# Side-chain replacements in a minibinder against ribonuclease P protein

The starting design was a 77-residue helical minibinder, modelled with its second and third helices lying against the protein component of Treponema ribonuclease P. All structures and outcomes described here were computed, and none was measured at the bench.

Target sequence: MSNFTFSGEERLRDRSCIKAVFQKGLKLSLNGVSLLILPNGLEYNRFLCTFRRGFGSAVMRNRSRRISKEAYRHIKHRLKTGNDIILLVFSEKDSYSLRLEQLTALFLKAKMYNDEAL

Starting binder sequence: DFVEEAEKLLEQYESEASAASDISSTAELKKLFWKYFDKFMDLYEKNGDGDDDESEEWEAFLDAFDDFLFSYPDIKQ

Here is the predicted structure of the unmutated complex.
């Protein structure tokens, strides 16, 4: 069995929950990315990352997906719990530092940071 | 193979959405989107292990699913 550091419980994949985030979630946008956030009633956050049609080659998308997961993992301990989160990536620019900057700014706009993390 | 099924679903959705784009309300386009969303989720739940998101097959499915999800009417704007 493959062990992924991003646990299965923290992956947003439930059909009705994904639908609810798209329909009801708070949308926040910044240079080349958007974030959808909806309270989920759980003790943890769930995260899904998706990419714009025509975003590079498959190799580039897979790299960008890995970079996005790593950036999220870096900051997730600073976040309030109890939200389902969808990251929408529009920009074809791709680097870990850019993604980390984007996520940090979006989560700040969303008021998702714990007081301790400030 | 379920990746081929996902790619066919995307093609079917794009064909129907393109045909409906100028003559249907936003609500009707969203209804069409959710119809195909359910089909993608059926494939996902039927074939996905859920915990093995590193497989090449899973990543290929996500490519098709990403293209579909980005077609949601409110996202393109």
């Amino acid at each position: 069995m493959s062990n992924f550091t991003f646990s299965g419980e923290e992956r947003l994949r439930d059909r009705s929950c994904i639908k609810a985030v798209f329909q009801k979630g708070l949308k926040l946008s910044l240079n080349g990315v958007s974030l959808l956030i909806l309270p989920n009633g759980l003790e943890y956050n769930r995260f899904l990352c998706t990419f714009r049609r025509g975003f590079g080659s498959a190799v580039m998308r897979n790299r960008s997906r890995r970079i996005s997961k790593e950036a999220y993992r870096h900051i997730k301990h600073r976040l309030k719990t109890g939200n389902d989160i969808i990251l929408l990536v529009f920009s074809e620019k791709d680097s870990y530092s850019l993604r980390l900057e984007q996520l940090t700014a979006l989560f700040l706009k969303a008021k998702m940071y714990n007081d301790e993390a400030l | 193979d379920f990746v081929e099924e996902a790619e066919k679903l995307l093609e079917q959705y794009e064909s129907e959405a393109s045909a409906a784009s100028d003559i249907s309300s936003t609500a009707e386009l969203k209804k069409l989107f959710w119809k195909y969303f359910d089909k993608f989720m059926d494939l996902y739940e039927k074939n996905g292990d859920g915990d093995d998101d590193e497989s090449e097959e899973w990543e290929a499915f996500l490519d098709a699913f990403d293209d579909f999800l980005f077609s949601y009417p409110d996202i393109k704007q």

On binder helix 2, W34 rested against target K19, F22 and Q23, while D38, D42 and E45 formed salt bridges with target R15. On helix 3, D63 and D66 paired with target arginines, L69 met target F22, and F70 lay across the target's strands. Each mutant was made from, and compared with, the best design up to that point, termed the baseline.

## The surface around target F22 and R15

Under the W34Y replacement, interaction with the target was predicted to be disfavoured. The tyrosine still lay against target K19 and Q23 but no longer reached F22, and binder F70 lost its contact with target T50. The larger indole was probably better suited to spanning this stretch of target helix, and W34 was retained.

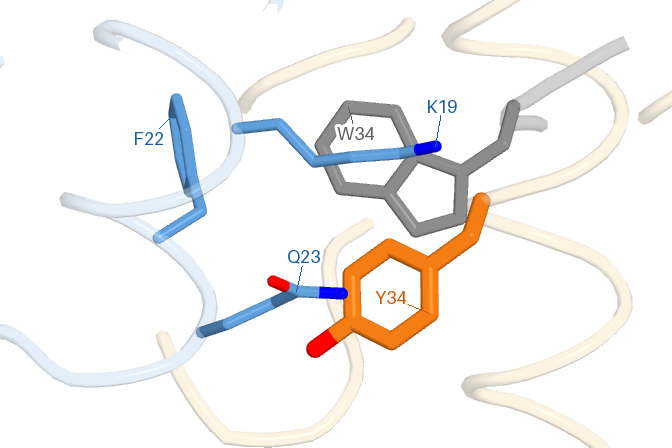
W34Y beside target K19, F22 and Q23, with the old side chain in gray, the new one in orange and target residues in blue. Dashes in these pictures mark polar contacts in a single prediction; some don't hold up in repeat predictions, and the text doesn't count them.

For F37N, L62Q and F70Q together, the forecast was much worse binding. In the baseline, F37 had covered target R15 and I18, L62 had leaned on target R65, and F70 had contacted target T50 to R52 and L88 to F90. With amides at all three positions, the binder could not be placed reliably. Loss of nonpolar surface was a plausible cause, although no single replacement could be blamed.

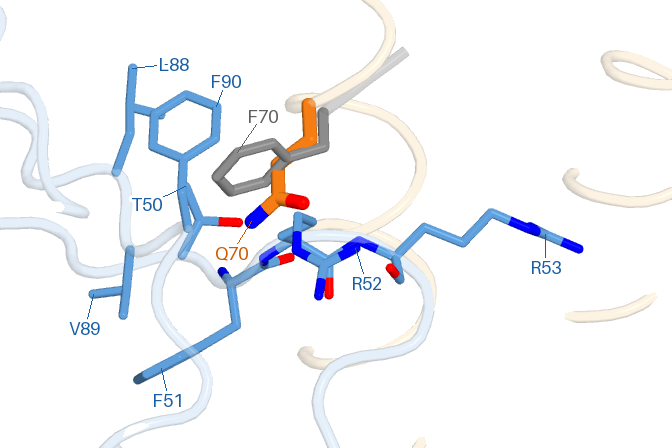
F70Q, with the mutant superimposed on the earlier pose, beside target T50 to R53 and L88 to F90.

Applied to the baseline, L69E strongly disfavoured predicted binding. The helix 3 leucine had rested on target F22, whereas the glutamate mutant gave no dependable arrangement of the complex. A carboxylate pressed against an aromatic ring would presumably shed water without gaining a compensating partner.

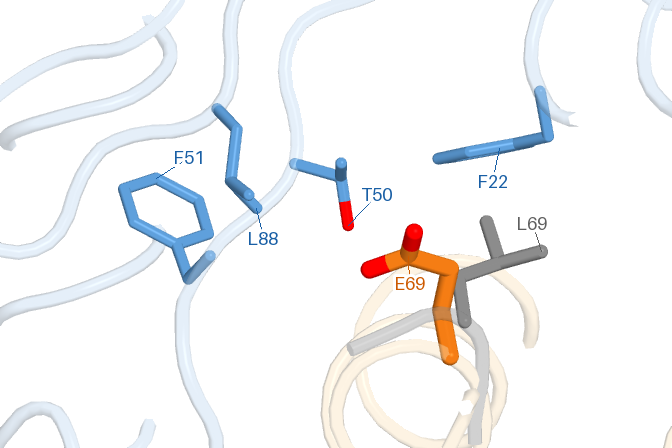
L69E near target F22, T50, F51 and L88.

The binder was next altered by D42Y, W58Q and D67T, and its modelled grip stayed about as it was. Position 42 gave up its salt bridge to target R15, and position 58 its packing against target R11, while T67 stayed against target R53 as the aspartate had. The lost contacts appeared dispensable, though a new salt bridge from binder D49 to target R13 may have offset them. The baseline was not changed.

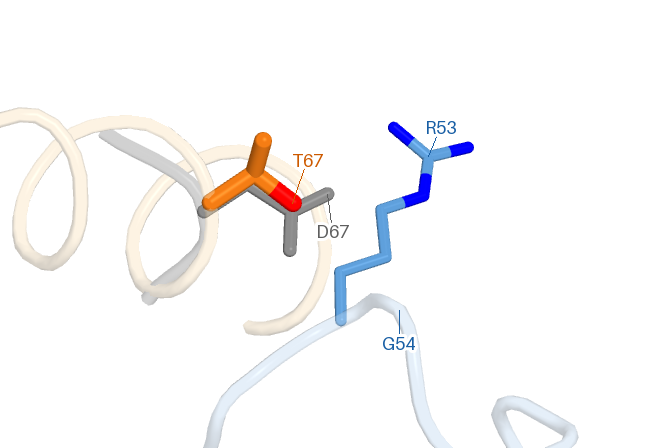
D67T beside target R53 and G54.

Once L10M, M41E and I75F were in place, the binder was expected to hold the target more loosely. M10 on helix 1 only grazed target R53, and E41 traded the methionine's packing on target R15 for marginal contact with R13 to R15. In the binder's C-terminal loop, F75 kept target F22 but met L36 and L88 instead of F90. Weaker packing at position 41 was one possible cause, but the effects were not separated.

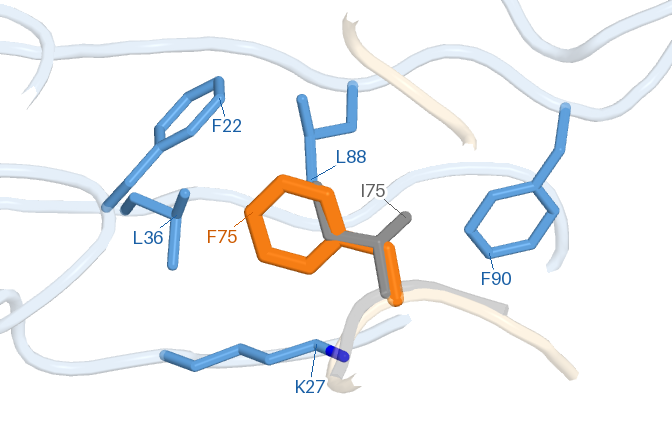
I75F among target F22, K27, L36, L88 and F90.

## The target's arginines and the binder's flanking contacts

With D63Q, interaction with the target was predicted to be strongly favoured, and this mutant became the baseline. The helix 3 aspartate had formed salt bridges with target R61 and R65, yet the glutamine merely brushed target A58 and R61. Elsewhere, binder G50 gained a backbone hydrogen bond to target R11 and binder D52 a salt bridge to target K69, while binder I75 left target F22 and F90. The local contacts did not explain so large a gain. Relief of charge crowding near binder E59, D66 and D67 may have contributed.

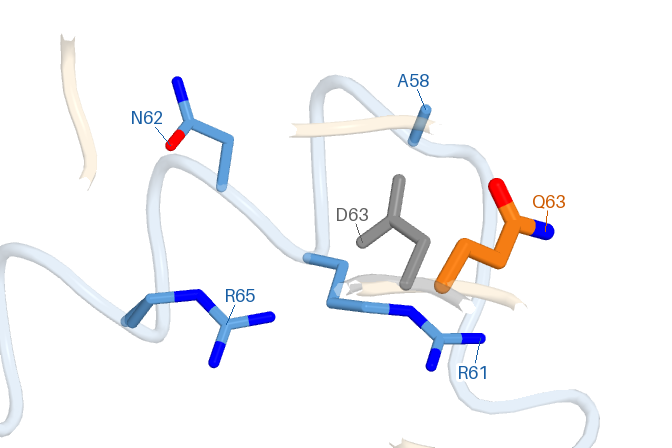
D63Q facing target A58, R61, N62 and R65.

For Y44F, the likely result was no change in binding. Both rings lay against target R13 from helix 2, which suggested that the hydroxyl added little to the packing. The tyrosine was kept.

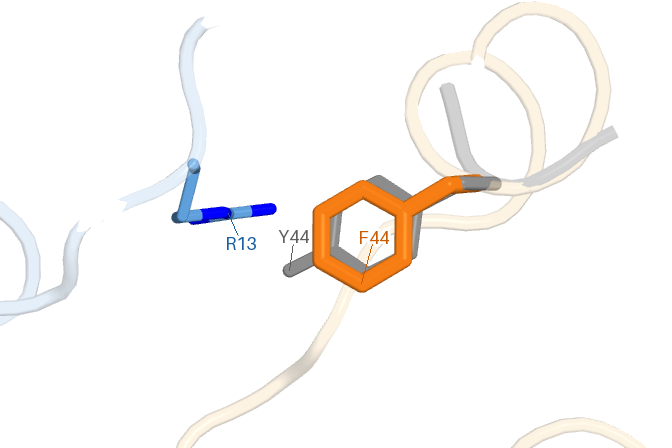
Y44F beside target R13.

Introduced into the baseline, I75D heavily disfavoured computed binding. The isoleucine had by then settled against target L88. The aspartate found no lasting partner, and the hydrogen bond from binder E59 to target N62 also disappeared. Despite the target's many basic residues, this loop position apparently needed nonpolar character.

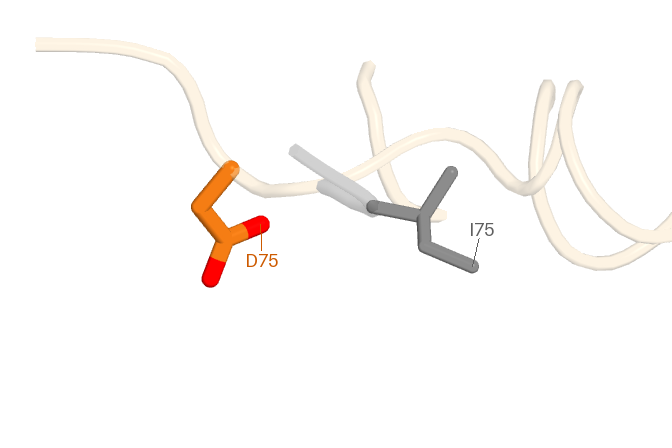
I75D, with the previous binder superimposed on the new pose and no target residue near enough to be drawn.

The F37G replacement left the binder's predicted grip essentially unchanged and was not carried forward. Packing against target R15 and I18 vanished with the ring, as did the salt bridge from binder E45 to target R15. However, binder Y44 gained packing and a hydrogen bond with target R11, and binder D51 reached target F6. This side of the interface seemed able to compensate by rearranging.

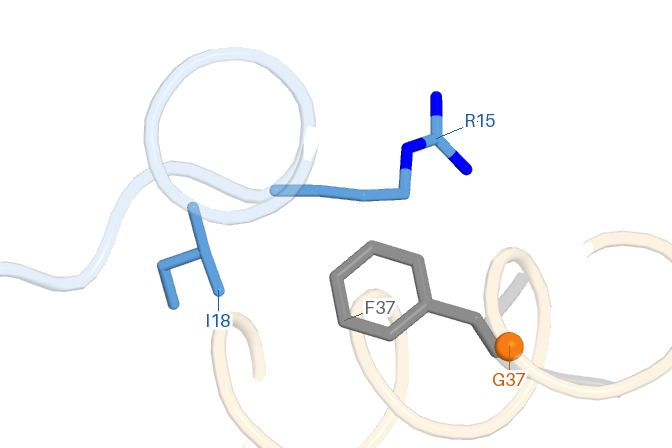
F37G opposite target R15 and I18.

With E14L in place, the binder was expected to bind much as before. A salt bridge from helix 1 to target R53 gave way to a glancing contact from the leucine. The ion pair probably contributed little, as is common where water competes for both charges, and the baseline kept E14.

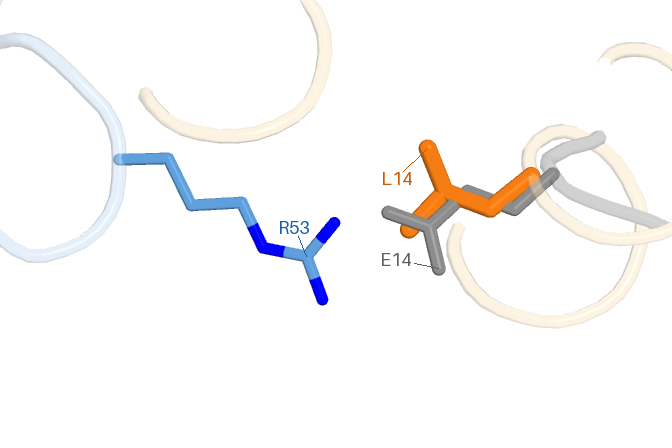
E14L beside target R53.

Under L10I, F37M and D51A, the modelled interaction was severely disfavoured. Previously, F37 had rested on target R15 and I18, while L10 had only skimmed target R53, and loop residue D51 target R11 and K69. The mutant had no trustworthy placement on the target. Those contacts offered little explanation, particularly since removing the F37 ring alone had been tolerated.

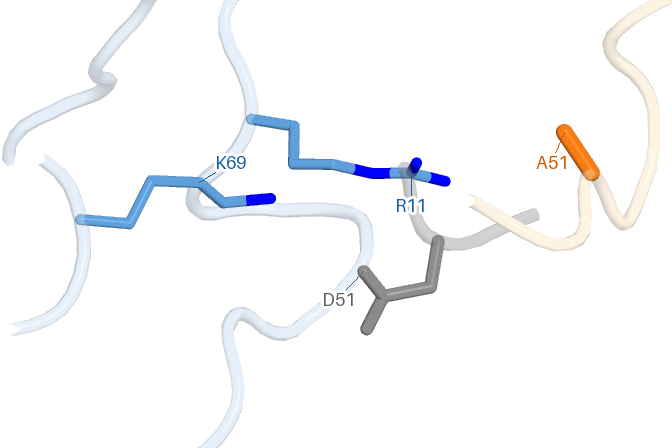
D51A, with the mutant overlaid on the earlier pose, near target R11 and K69.

The prediction for F37I, E59N and D67P was far weaker binding. Besides altering the contact with target R15 and I18, these replacements removed a glutamate that hydrogen-bonded to target N62 and an aspartate that touched target R53 and paired with R61. No well-defined complex emerged. Proline lacks a backbone amide hydrogen and may have distorted helix 3, but it was not tested alone.

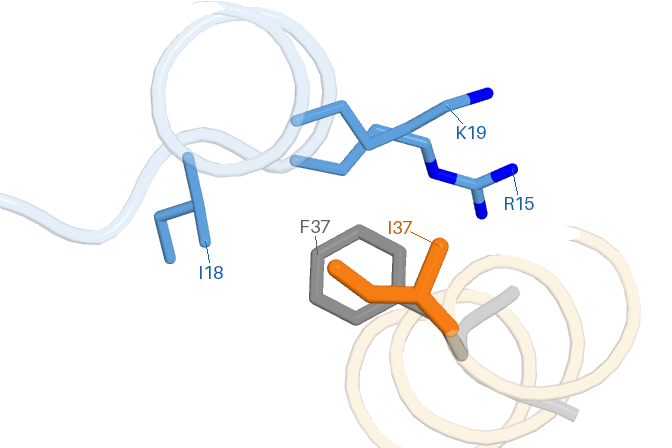
F37I near target R15, I18 and K19.

## The target's strands and the adjoining helix

Applied to the baseline, F70M favoured predicted binding and was carried forward alongside Q63. Methionine preserved the ring's contacts with target T50, F51, R52, L88 and F90. Binder I75 regained target F22, although binder D52 lost its salt bridge to target K69. A flexible nonpolar chain may have fitted this surface more comfortably than a rigid ring.

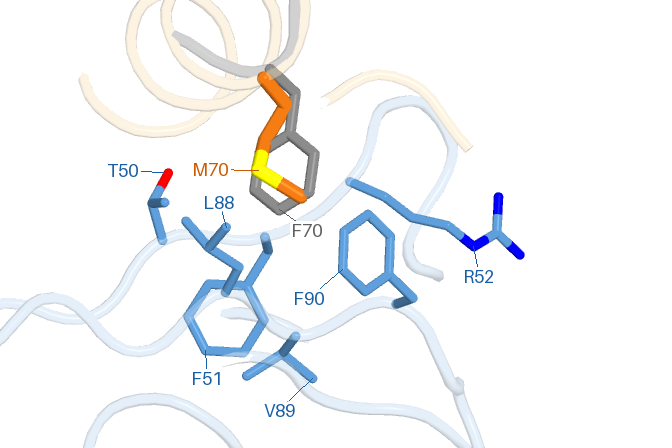
F70M against target T50 to R52 and L88 to F90.

The binder was then altered by F37G, D51H and Q63E, which loosened its computed grip. G37 lost target R15 and I18, and H51 lost target R11. Whereas Q63 in this baseline had packed against target R61 and made a backbone hydrogen bond to it, E63 scarcely reached target A58 and R61. A penalty for restoring negative charge would agree with the D63Q result, though the other replacements could have shared responsibility.

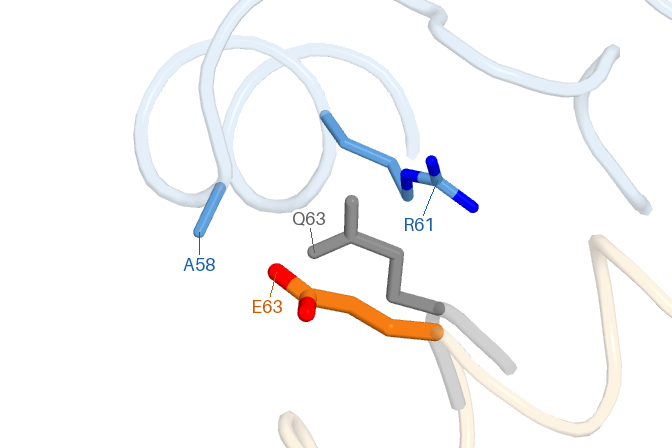
Q63E beside target A58 and R61.

Once L10W, F37Y and L69V were introduced, the binder was predicted to bind far more loosely. W10 remained at the fringe of target R53, and V69 still met target F22. Y37 kept the phenylalanine's contacts, added target K19 and hydrogen-bonded to the backbone of target R15. These contacts did not account for the decline. Valine, shorter and less suited to a helix than leucine, was one possible cause.

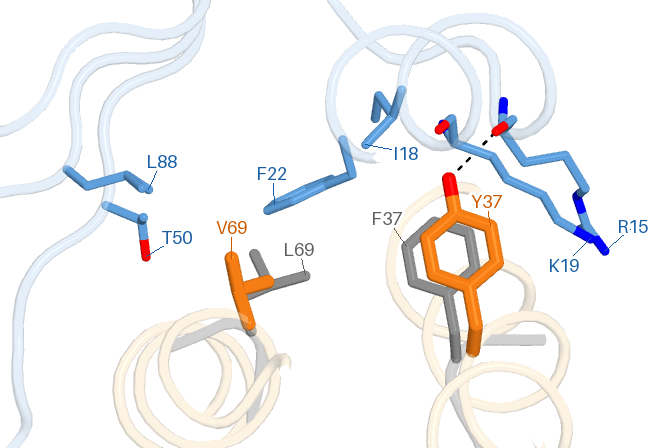
F37Y and L69V with target R15, I18, K19, F22, T50 and L88.

## Helix 3 and the loop preceding it

Under W58E, interaction with the target was predicted to be unaffected, and the tryptophan stayed. Although W58 had touched target R11 in the starting design, it had no stable partner in this baseline, and neither did the glutamate. Extra negative charge without a partner apparently brought no benefit.

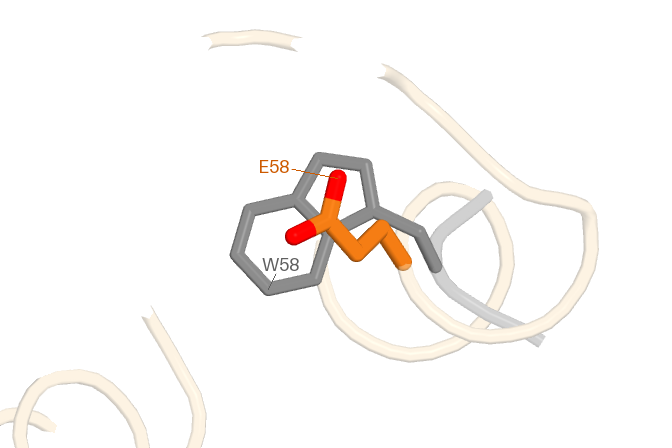
W58E, with no target residue close enough to appear.

For E14L, D53E and Q63R, the outlook was better binding, and all three entered the baseline on that prediction. L14 exchanged the salt bridge to target R53 for packing against it, while loop position 53 of the binder had no persistent contact before or after. R63 retained the packing and backbone hydrogen bond with target R61 and also lay against target A58. Its long aliphatic stem may have supplied useful surface despite the nearby positive charges. E14L alone had been neutral in an earlier baseline, but the gain could not be assigned to any one replacement.

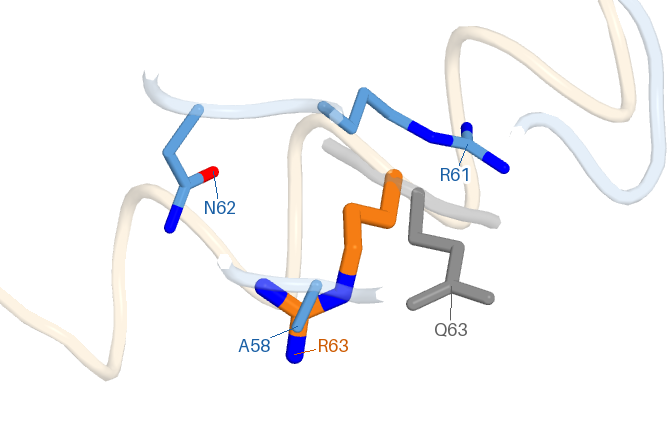
Q63R facing target A58, R61 and N62.

Added to the baseline, G48I was neutral for modelled binding and was not retained. The isoleucine reached target R13 from a loop position that had made no regular contact. Meanwhile, binder L14 and D66 lost their packing on target R53 and R61, respectively, and binder D38 lost a backbone hydrogen bond to target R15. The gain and losses may have cancelled.

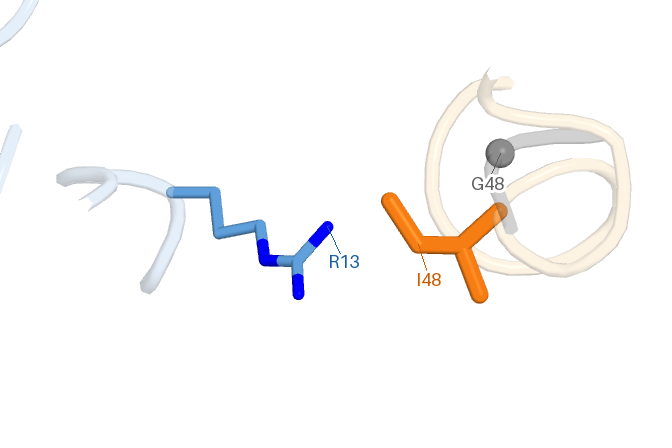
G48I beside target R13.

## The interface as a whole

The best design carried E14L, D53E, D63R and F70M relative to the start. Its interface was modelled with confidence, and its predicted binding was far better than that of the starting design.

Final binder sequence: DFVEEAEKLLEQYLSEASAASDISSTAELKKLFWKYFDKFMDLYEKNGDGDDEESEEWEAFLRAFDDFLMSYPDIKQ

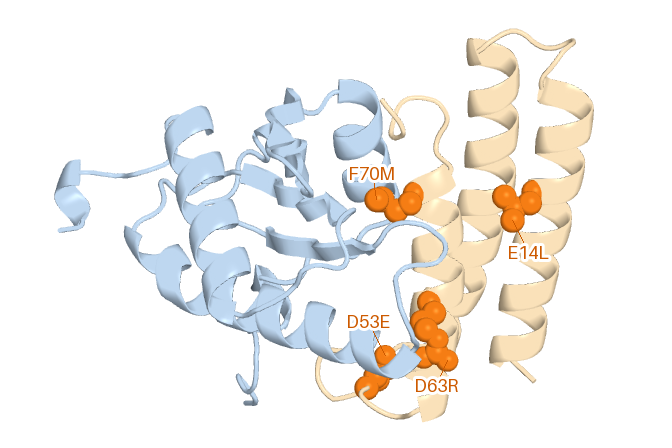
The final complex, with the target in pale blue, the binder in pale orange and side chains that differ from the start as orange spheres.

The predictions favoured nonpolar coverage of target F22 and the neighbouring strands: tryptophan at binder position 34, leucine at 69, methionine at 70 and isoleucine at 75. Around that patch, the best design kept binder D38, D42 and E45 against target R15, D66 against target R61 and R65, and E59 against target N62, although none of these was varied alone. At binder position 63, glutamine was preferred to aspartate, and arginine worked well in combination. Binder positions 44, 48 and 58 tolerated the replacements tried, as did position 37 when changed to glycine alone.

The predictions argued against carboxylates at binder positions 63, 69 and 75, against tyrosine at 34 and, less certainly, against proline in helix 3 or making several nonpolar contacts polar at once. Although this target was rich in arginine, it appeared to reward well-fitted nonpolar packing more than additional negative charge.